Side-chain substitutions in a nanobody against the protease Prp

The target is the ribosomal processing cysteine protease Prp, represented here by this sequence: MIHIMIAVDTDGNLRSLKAEGHSMSAAKGSNIICAAVSAQLRSVVRVLQNGIGLKSLVSADRDGLLELSVETEDGENRWLTGVTDVLLAGLIEIERENPRECSIKLVKIE

The starting binder was a nanobody (VHH) of 113 residues: QVQLQESGGGLVQPGGSLRLSCAASGTDISSNSMGWYRQAPGKERELVASIIGGIVILYAESVEGRFTISRDNVKNTLYLQMNSLKPEDTAMYYCRDRYDGSWGQGTQVTVSS

The predicted pose of the binder on its target:
Amino acid sequence: MIHIMIAVDTDGNLRSLKAEGHSMSAAKGSNIICAAVSAQLRSVVRVLQNGIGLKSLVSADRDGLLELSVETEDGENRWLTGVTDVLLAGLIEIERENPRECSIKLVKIE
Amino acid sequence: QVQLQESGGGLVQPGGSLRLSCAASGTDISSNSMGWYRQAPGKERELVASIIGGIVILYAESVEGRFTISRDNVKNTLYLQMNSLKPEDTAMYYCRDRYDGSWGQGTQVTVSS
Repeated sequence: MIHIMIAVDTDGNLRSLKAEGHSMSAAKGSNIICAAVSAQLRSVVRVLQNGIGLKSLVSADRDGLLELSVETEDGENRWLTGVTDVLLAGLIEIERENPRECSIKLVKIE
Repeated sequence: QVQLQESGGGLVQPGGSLRLSCAASGTDISSNSMGWYRQAPGKERELVASIIGGIVILYAESVEGRFTISRDNVKNTLYLQMNSLKPEDTAMYYCRDRYDGSWGQGTQVTVSS
């Protein structure tokens, strides 16, 4: 089962993400879900690492743990809002269709 | 220009209900990410509920099960049904077009006995 914790600020914008789970290790049937989650996360990470006005830190290991943090340099960033919305929409739909393979926990930080 | 007008706030007793409305113009709420936010005195504004991309609904944990976001695409109006209201729900409530970044003027909700 893939566990994803997503922390958003009070405006609903991404601040951190932690994704982990043994389902990322090639179980039958779960390979498709792991691939969908991995593709979503890699795209978001790649965009954020090159995002103007953002500071991001990414840590990934071989055990299927991914950690990401992001901060805006100058207040509100509506570009980050768009990225956050795509990420949330994609992952929540995957969880809705595959609740035994993917779990999303959304938390707010101040 | 996106213009948002909230209404439906008021004074209500704990356990009561209110339905907030947000009339929108200059944006198509059926496809945009729309959200309800609130700001209590002395606190930062916080997200309460949103419809992401017009499809995916998200609630703050503090209101899940009590509040329901919805929309009427014909009237281009966003709603927030608030049930089982608590004193901690007292705040100015705003709607927002998350893509444009526009805010409404707000509607006050006061929950007190």

Residues are numbered sequentially along each chain, without an antibody numbering scheme. The site on Prp spans a helical surface from Arg78 to Ile92, with Asp85 near its middle, the strand residues Val8, Leu106 and Lys108, and loops carrying Thr10 to Asn13 and Glu76. All structures and binding effects described here were predicted by computer, and none was measured in a laboratory. Each mutant was built on the current lead, meaning the best design so far, and compared with it.

1. V56L with R96H was disfavored by the calculation. The binder's Val56, in CDR2, had rested against target Ala89 and Ile92, while its Arg96, in CDR3, formed a salt bridge with target Glu76. Histidine is shorter and mostly neutral, so it probably could not keep that bridge. The mutant had no reliable pose in which to check this.

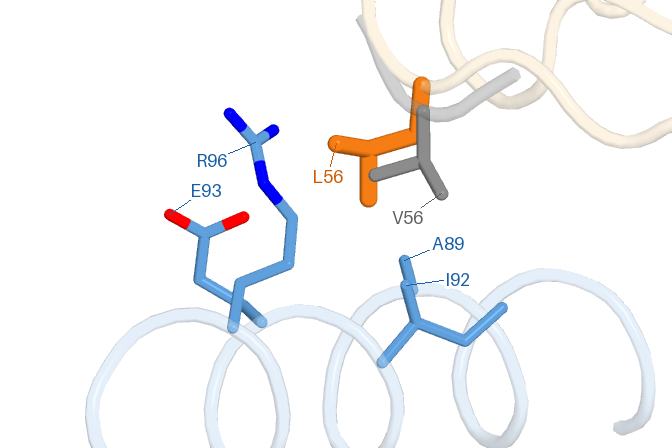
V56L near target Ala89, Ile92, Glu93 and Arg96, with the old side chain gray, the new one orange and target residues blue. Here and below, any dashes link polar atoms that lie close in one sampled model; the text goes by what most predictions agree on, which may be fewer bonds.

2. The calculation disfavored the CDR3 pair R98K and Y99P. Binder Arg98 had hydrogen-bonded to the backbone of target Asp11 and Gly12, lain against Thr81 and paired with Asp85, whereas binder Tyr99 only grazed the target. Lysine keeps the charge but lacks arginine's broad array of hydrogen-bond donors, and proline restricts the backbone. With the new complex uncertain, either could have been responsible.

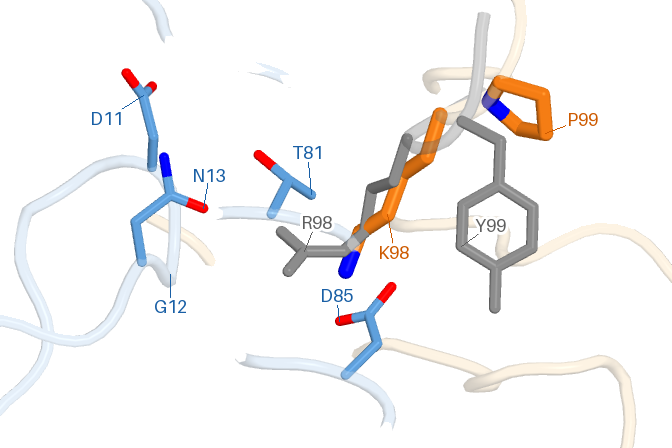
R98K and Y99P with target Asp11, Gly12, Asn13, Thr81 and Asp85.

3. A mutant combining V56M and R96Y was disfavored. It could not be placed on Prp with confidence. Tyrosine has no positive charge to offer target Glu76, and methionine is longer and more flexible than the valine that had met Ala89 and Ile92, so both substitutions were plausible liabilities.

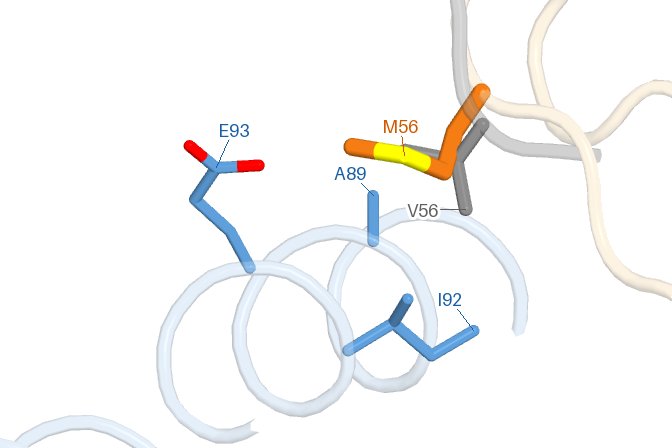
V56M beside target Ala89, Ile92 and Glu93.

4. L58K together with Y99S was disfavored. Binder Leu58, in CDR2, had made a nonpolar contact with target Leu106. Burying a lysine there would carry a cost for stripping water from its charge, while serine removed a ring lying near target Arg78 and Asp85. No dependable structure emerged to show which mattered.

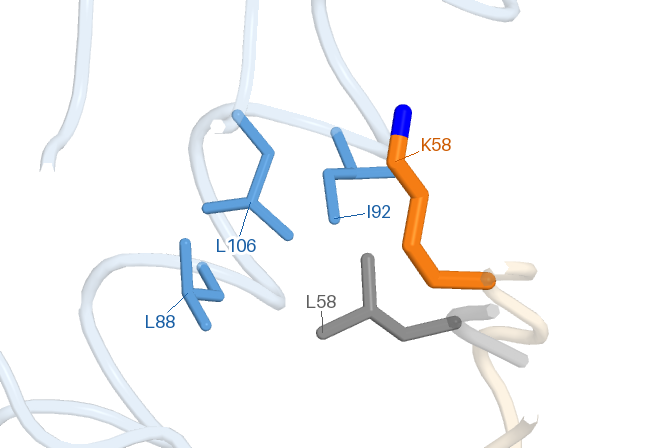
L58K with target Leu88, Ile92 and Leu106.

5. On its own, V56L was disfavored by the calculation. This substitution from the first mutant was therefore unfavorable even with binder Arg96 intact. Leucine is nonpolar like valine but reaches farther, which may have spoiled the fit against target Ala89 and Ile92, although its own contacts could not be established.

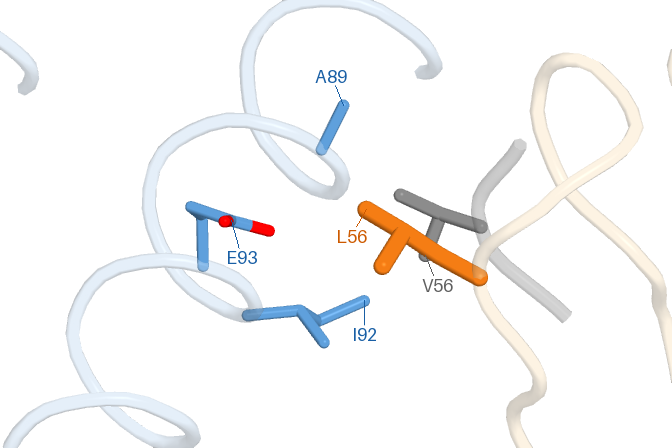
V56L next to target Ala89, Ile92 and Glu93.

6. The CDR1 substitution S33Y was disfavored. The small hydroxyl side chain of binder Ser33 had made a hydrogen bond to target Asp85. Tyrosine also has a hydroxyl, but carries it at the far end of a bulky ring, so it probably could not stand in for serine. The mutant's placement remained unclear.

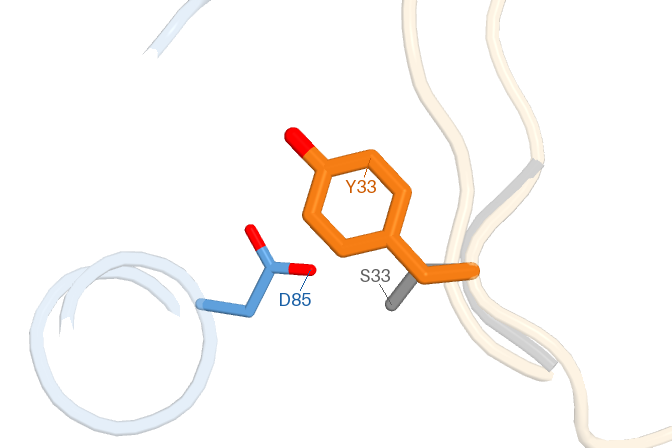
S33Y and target Asp85, with the mutant laid onto the earlier design's pose.

7. Introducing I52T and V56T gave a mutant that the calculation disfavored. Binder Ile52 had leaned on target Asp85 and Leu88, and binder Val56 on Ala89 and Ile92. Threonine keeps their branched shape but brings a hydroxyl, which may have suited this largely nonpolar stretch of helix poorly. There was no trustworthy pose to confirm that.

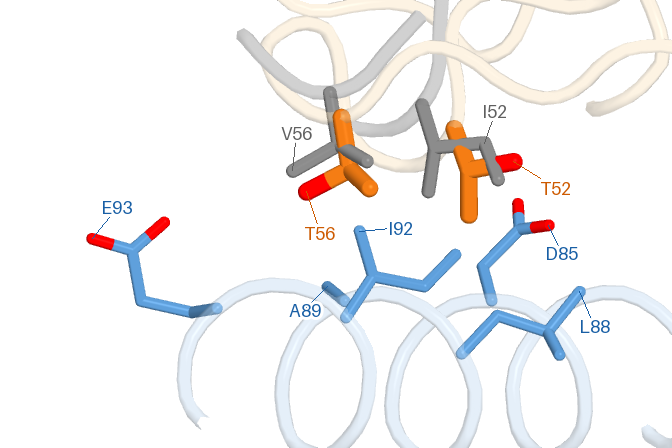
I52T and V56T with target Asp85, Leu88, Ala89, Ile92 and Glu93.

8. I52Y paired with R98H was disfavored. No clear binding arrangement was predicted. Histidine would be unlikely to link the target's Asp11 loop to Asp85 as binder Arg98 had, but this mutant alone could not separate that loss from the effect of a larger side chain at position 52.

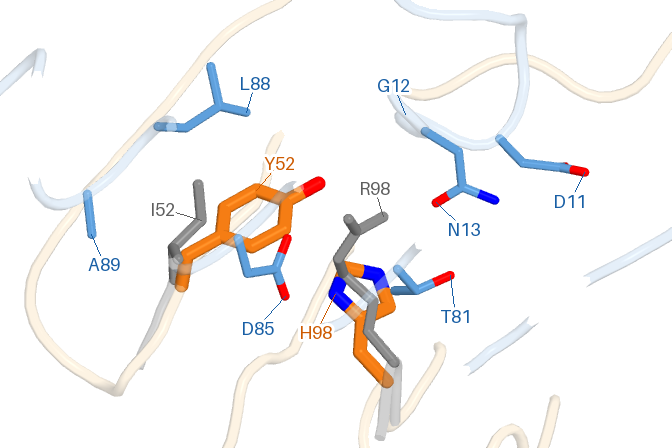
I52Y and R98H laid onto the earlier pose, with target Asp11, Gly12, Asn13, Thr81, Asp85, Leu88 and Ala89.

9. The calculation disfavored R96D combined with D100E. Binder Asp100 had bonded to target Arg78 through its backbone, which glutamate could in principle also do. Reversing the charge at binder position 96, however, put an acid where arginine had paired with target Glu76. Repulsion was a reasonable explanation, though the mutant's contacts were unresolved.

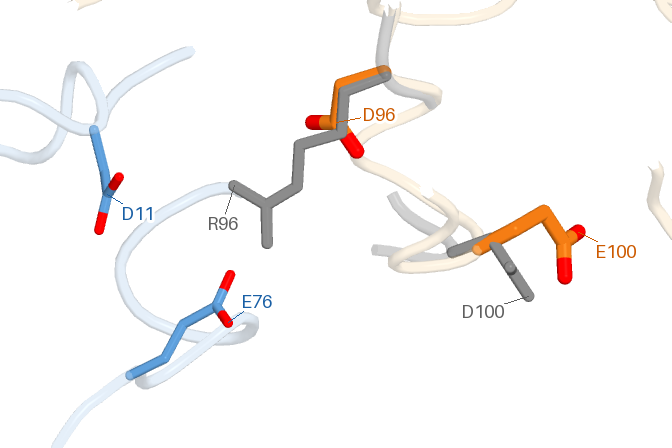
R96D and D100E laid onto the earlier pose, with target Asp11 and Glu76.

10. I52Y alone was favored by the calculation and became the current lead. Where isoleucine had touched target Asp85 and Leu88, tyrosine kept the Leu88 contact and reached Gly12, lying against it and hydrogen-bonding to its backbone. Elsewhere, binder Leu47 met target Lys108 and binder Ile55 met target Arg96, while binder Val56 left Ala89 and binder Glu46 came near the similarly charged target Glu110. Spanning helix and loop may have supplied the gain. The result also pointed to R98H as the likely burden in mutant 8.

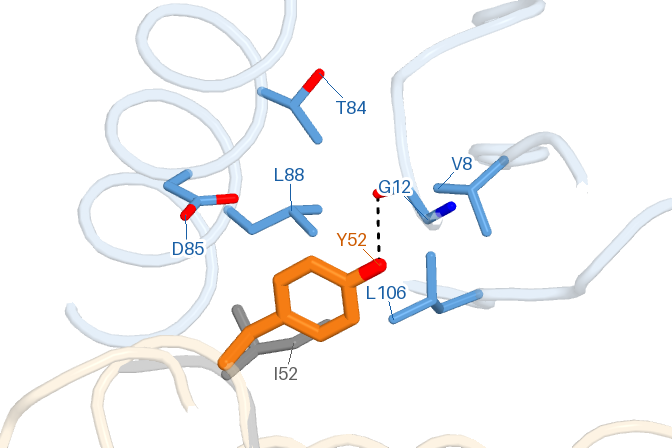
I52Y with target Val8, Gly12, Thr84, Asp85, Leu88 and Leu106, the old binder laid onto the new pose.

11. Added to the lead carrying Tyr52, L58E and Y99E were strongly disfavored. Binder Leu58 had sat against target Leu106 and Val107, and binder Tyr99 had brushed Arg78 and Asp85. The mutant had no convincing pose, but one carboxylate on a nonpolar patch and another near Asp85 could both have been costly.

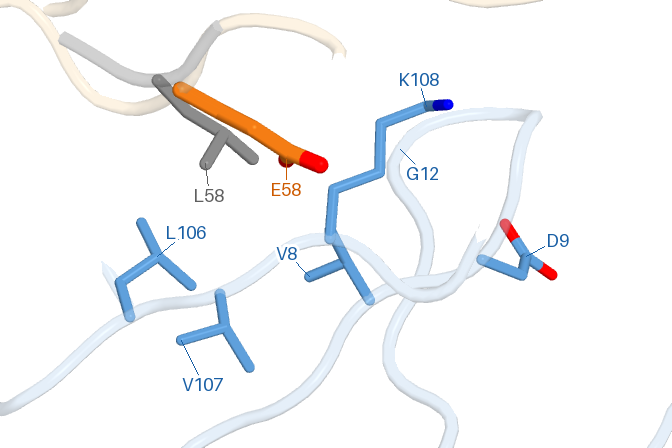
L58E laid onto the earlier pose, with target Val8, Asp9, Gly12, Leu106, Val107 and Lys108.

12. S33H was strongly disfavored by the calculation. In the current lead, binder Ser33 made only marginal contact with target Asp85, so a lost hydrogen bond hardly explained the drop. As with tyrosine, the ring may have been too large for this position, although the mutant could not be positioned reliably.

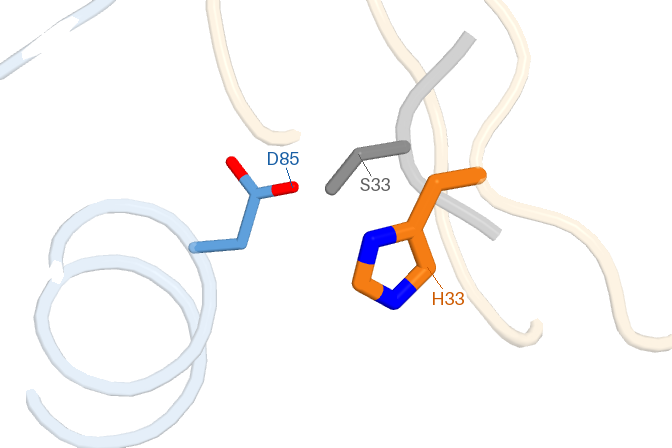
S33H beside target Asp85.

13. The calculation strongly disfavored Y52F with G101Q. Phenylalanine lacks the hydroxyl available to binder Tyr52 for its bond to target Gly12. Glutamine added a side chain where binder Gly101 had just skimmed target Arg78, and may have constrained CDR3. The new contacts were uncertain, and the loss could not be assigned to the hydroxyl alone.

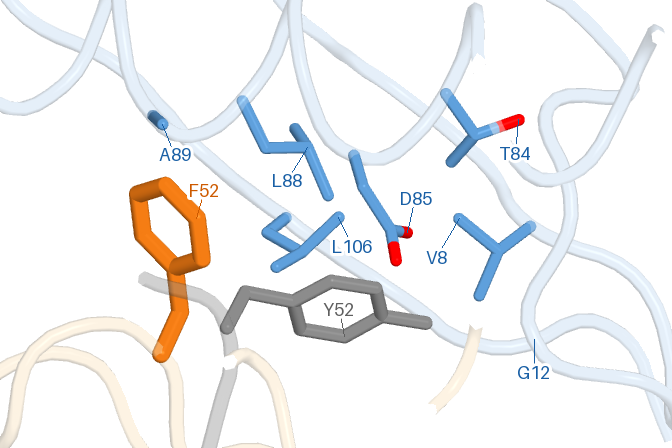
Y52F laid onto the earlier pose, with target Val8, Gly12, Thr84, Asp85, Leu88, Ala89 and Leu106.

14. V56P with D100G was favored, and both were carried forward in the current lead. The direct contacts did not explain this, since both diminished: binder Pro56 only grazed target Ile92, and Gly100 lacked the earlier backbone bond to target Arg78. Binder Tyr52 also lost its Gly12 bond and Leu88 contact. In exchange, binder Ile57 settled onto target Leu88 and Ala89, and binder Leu47 traded Lys108 for Asp11. Proline stiffens a backbone and glycine loosens it, so the pair may have acted by reseating the loops.

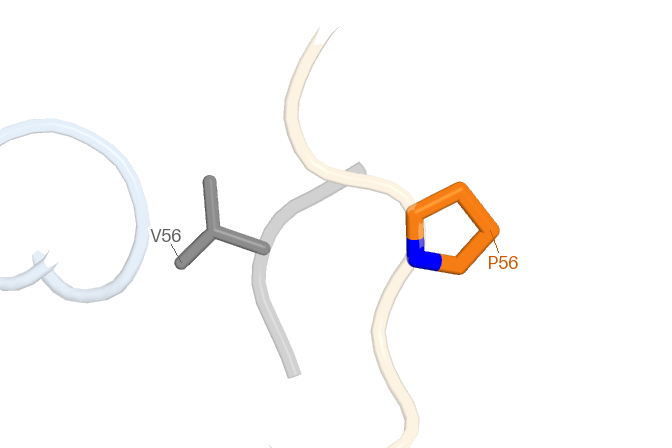
V56P with the old binder laid onto the new pose and no target residue near enough to draw.

15. The neighboring CDR2 substitutions I57L and L58Y were favored by the calculation and joined the current lead. Binder Leu57 kept isoleucine's contacts with target Leu88 and Ala89 and added Asp85, from which binder Tyr52 drew back. Binder Tyr58 retained target Val8 and Leu106 but gave up Gly12 and Leu88, while binder Leu47 picked up Gly12. The pair may have fitted the helix and strands better, though neither substitution was tested alone.

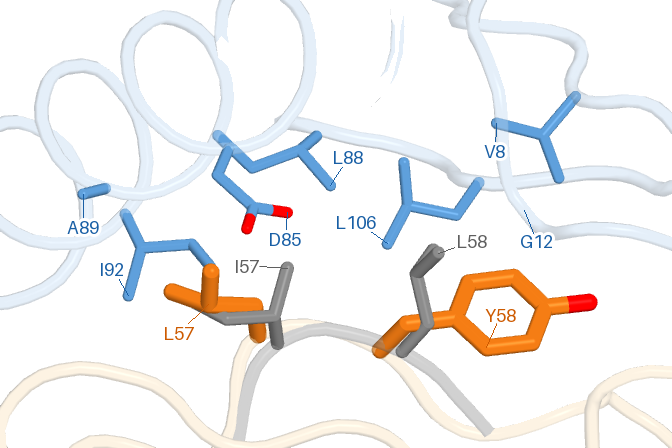
I57L and L58Y with target Val8, Gly12, Asp85, Leu88, Ala89, Ile92 and Leu106.

16. The single substitution Y99H was disfavored. Once peripheral, binder Tyr99 by now lay along target Thr81, Gly82 and Asp85, with a hydrogen bond to Asp85 and another from its backbone to Arg78. Histidine kept only the Asp85 bond. Binder Tyr52 regained contact with Asp85, and binder Leu47 lost Gly12. The larger ring's fit along the helix apparently mattered beyond its bond to the acid.

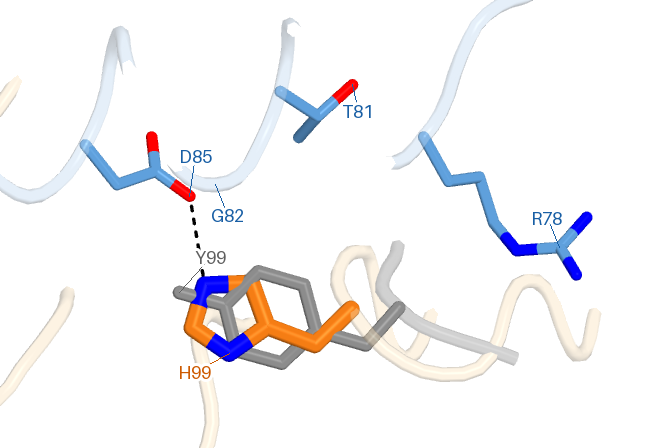
Y99H with target Arg78, Thr81, Gly82 and Asp85.

17. Together, S33A and Y52V were strongly disfavored. Alanine removed the hydrogen bond that binder Ser33 made to target Asp85 in this lead, while valine, like Tyr52 before it, scarcely reached Asp85. Farther away, the binder's framework residue Tyr37 lost its hydrogen bonds and packing with target Asp11. This suggested a wider shift of the interface, which either substitution could have caused.

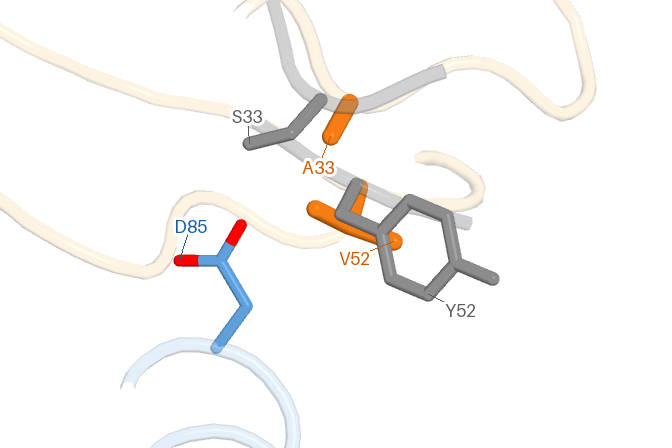
S33A and Y52V near target Asp85.

18. The calculation strongly disfavored S33K with Y99K. Binder Ser33 and Tyr99 had both hydrogen-bonded to target Asp85. Lysines might seem good partners for an acid, but Asp85 was already paired with binder Arg98. Crowded positive charges and the loss of the tyrosine ring may have outweighed any attraction, although no credible pose was available to show it.

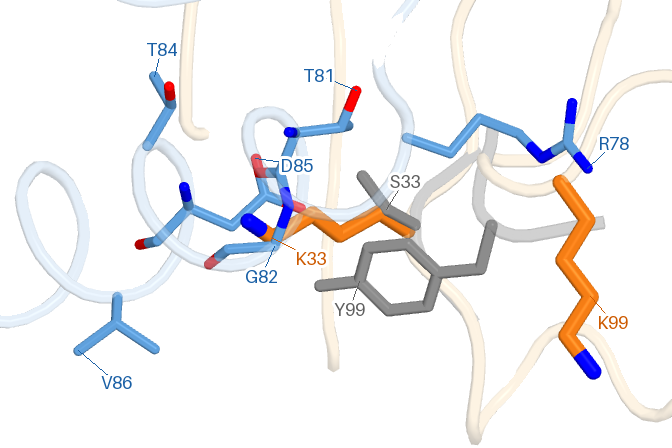
S33K and Y99K laid onto the earlier pose, with target Arg78, Thr81, Gly82, Thr84, Asp85 and Val86.

The best design overall was mutant 15, carrying I52Y, V56P, I57L, L58Y and D100G. The calculation strongly favored it over the starting nanobody, and its interface was predicted with moderate confidence.

Its sequence was: QVQLQESGGGLVQPGGSLRLSCAASGTDISSNSMGWYRQAPGKERELVASIYGGIPLYYAESVEGRFTISRDNVKNTLYLQMNSLKPEDTAMYYCRDRYGGSWGQGTQVTVSS

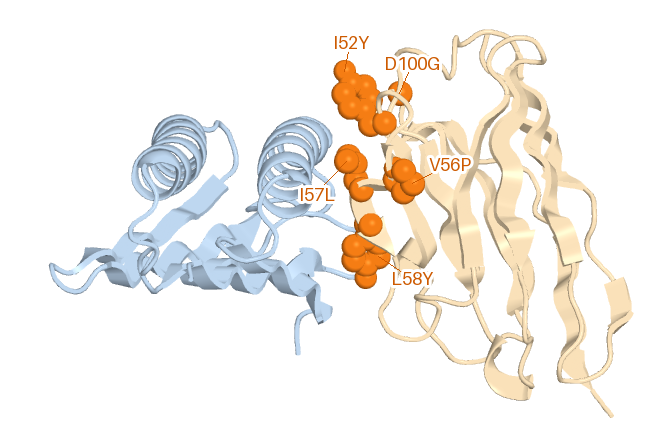
The whole final complex, with the target pale blue, the binder pale orange and the side chains that differ from the start as orange spheres.

For this target, the predictions favor a binder that surrounds Asp85 with complementary partners: a small hydroxyl at binder position 33, arginine at 98 and a tyrosine at 99 that also lies along the helix. They favor keeping binder Arg96, which paired with target Asp11 and Glu76 in the final model, although neither arginine was ever replaced alone. The unchanged framework shared in the modelled interface, with binder Tyr37, Glu44, Glu46 and Leu47 holding the target's Thr10 to Gly12 loop, and Glu46 also pairing with Lys108.

In CDR2, the predictions favor large, uncharged side chains over the target's nonpolar surface, with binder Leu57 on Leu88 and Ala89 and binder Tyr58 on Val8 and Leu106. Tyrosine was favored at binder position 52, though it made little direct contact in the end, and Pro56 and Gly100 were favored as a pair. The calculations argue against bulky residues at binder position 33 and histidine at 99. Less directly, from mutants with paired substitutions, they also argue against charges at 58 or 99 and against giving up either CDR3 arginine.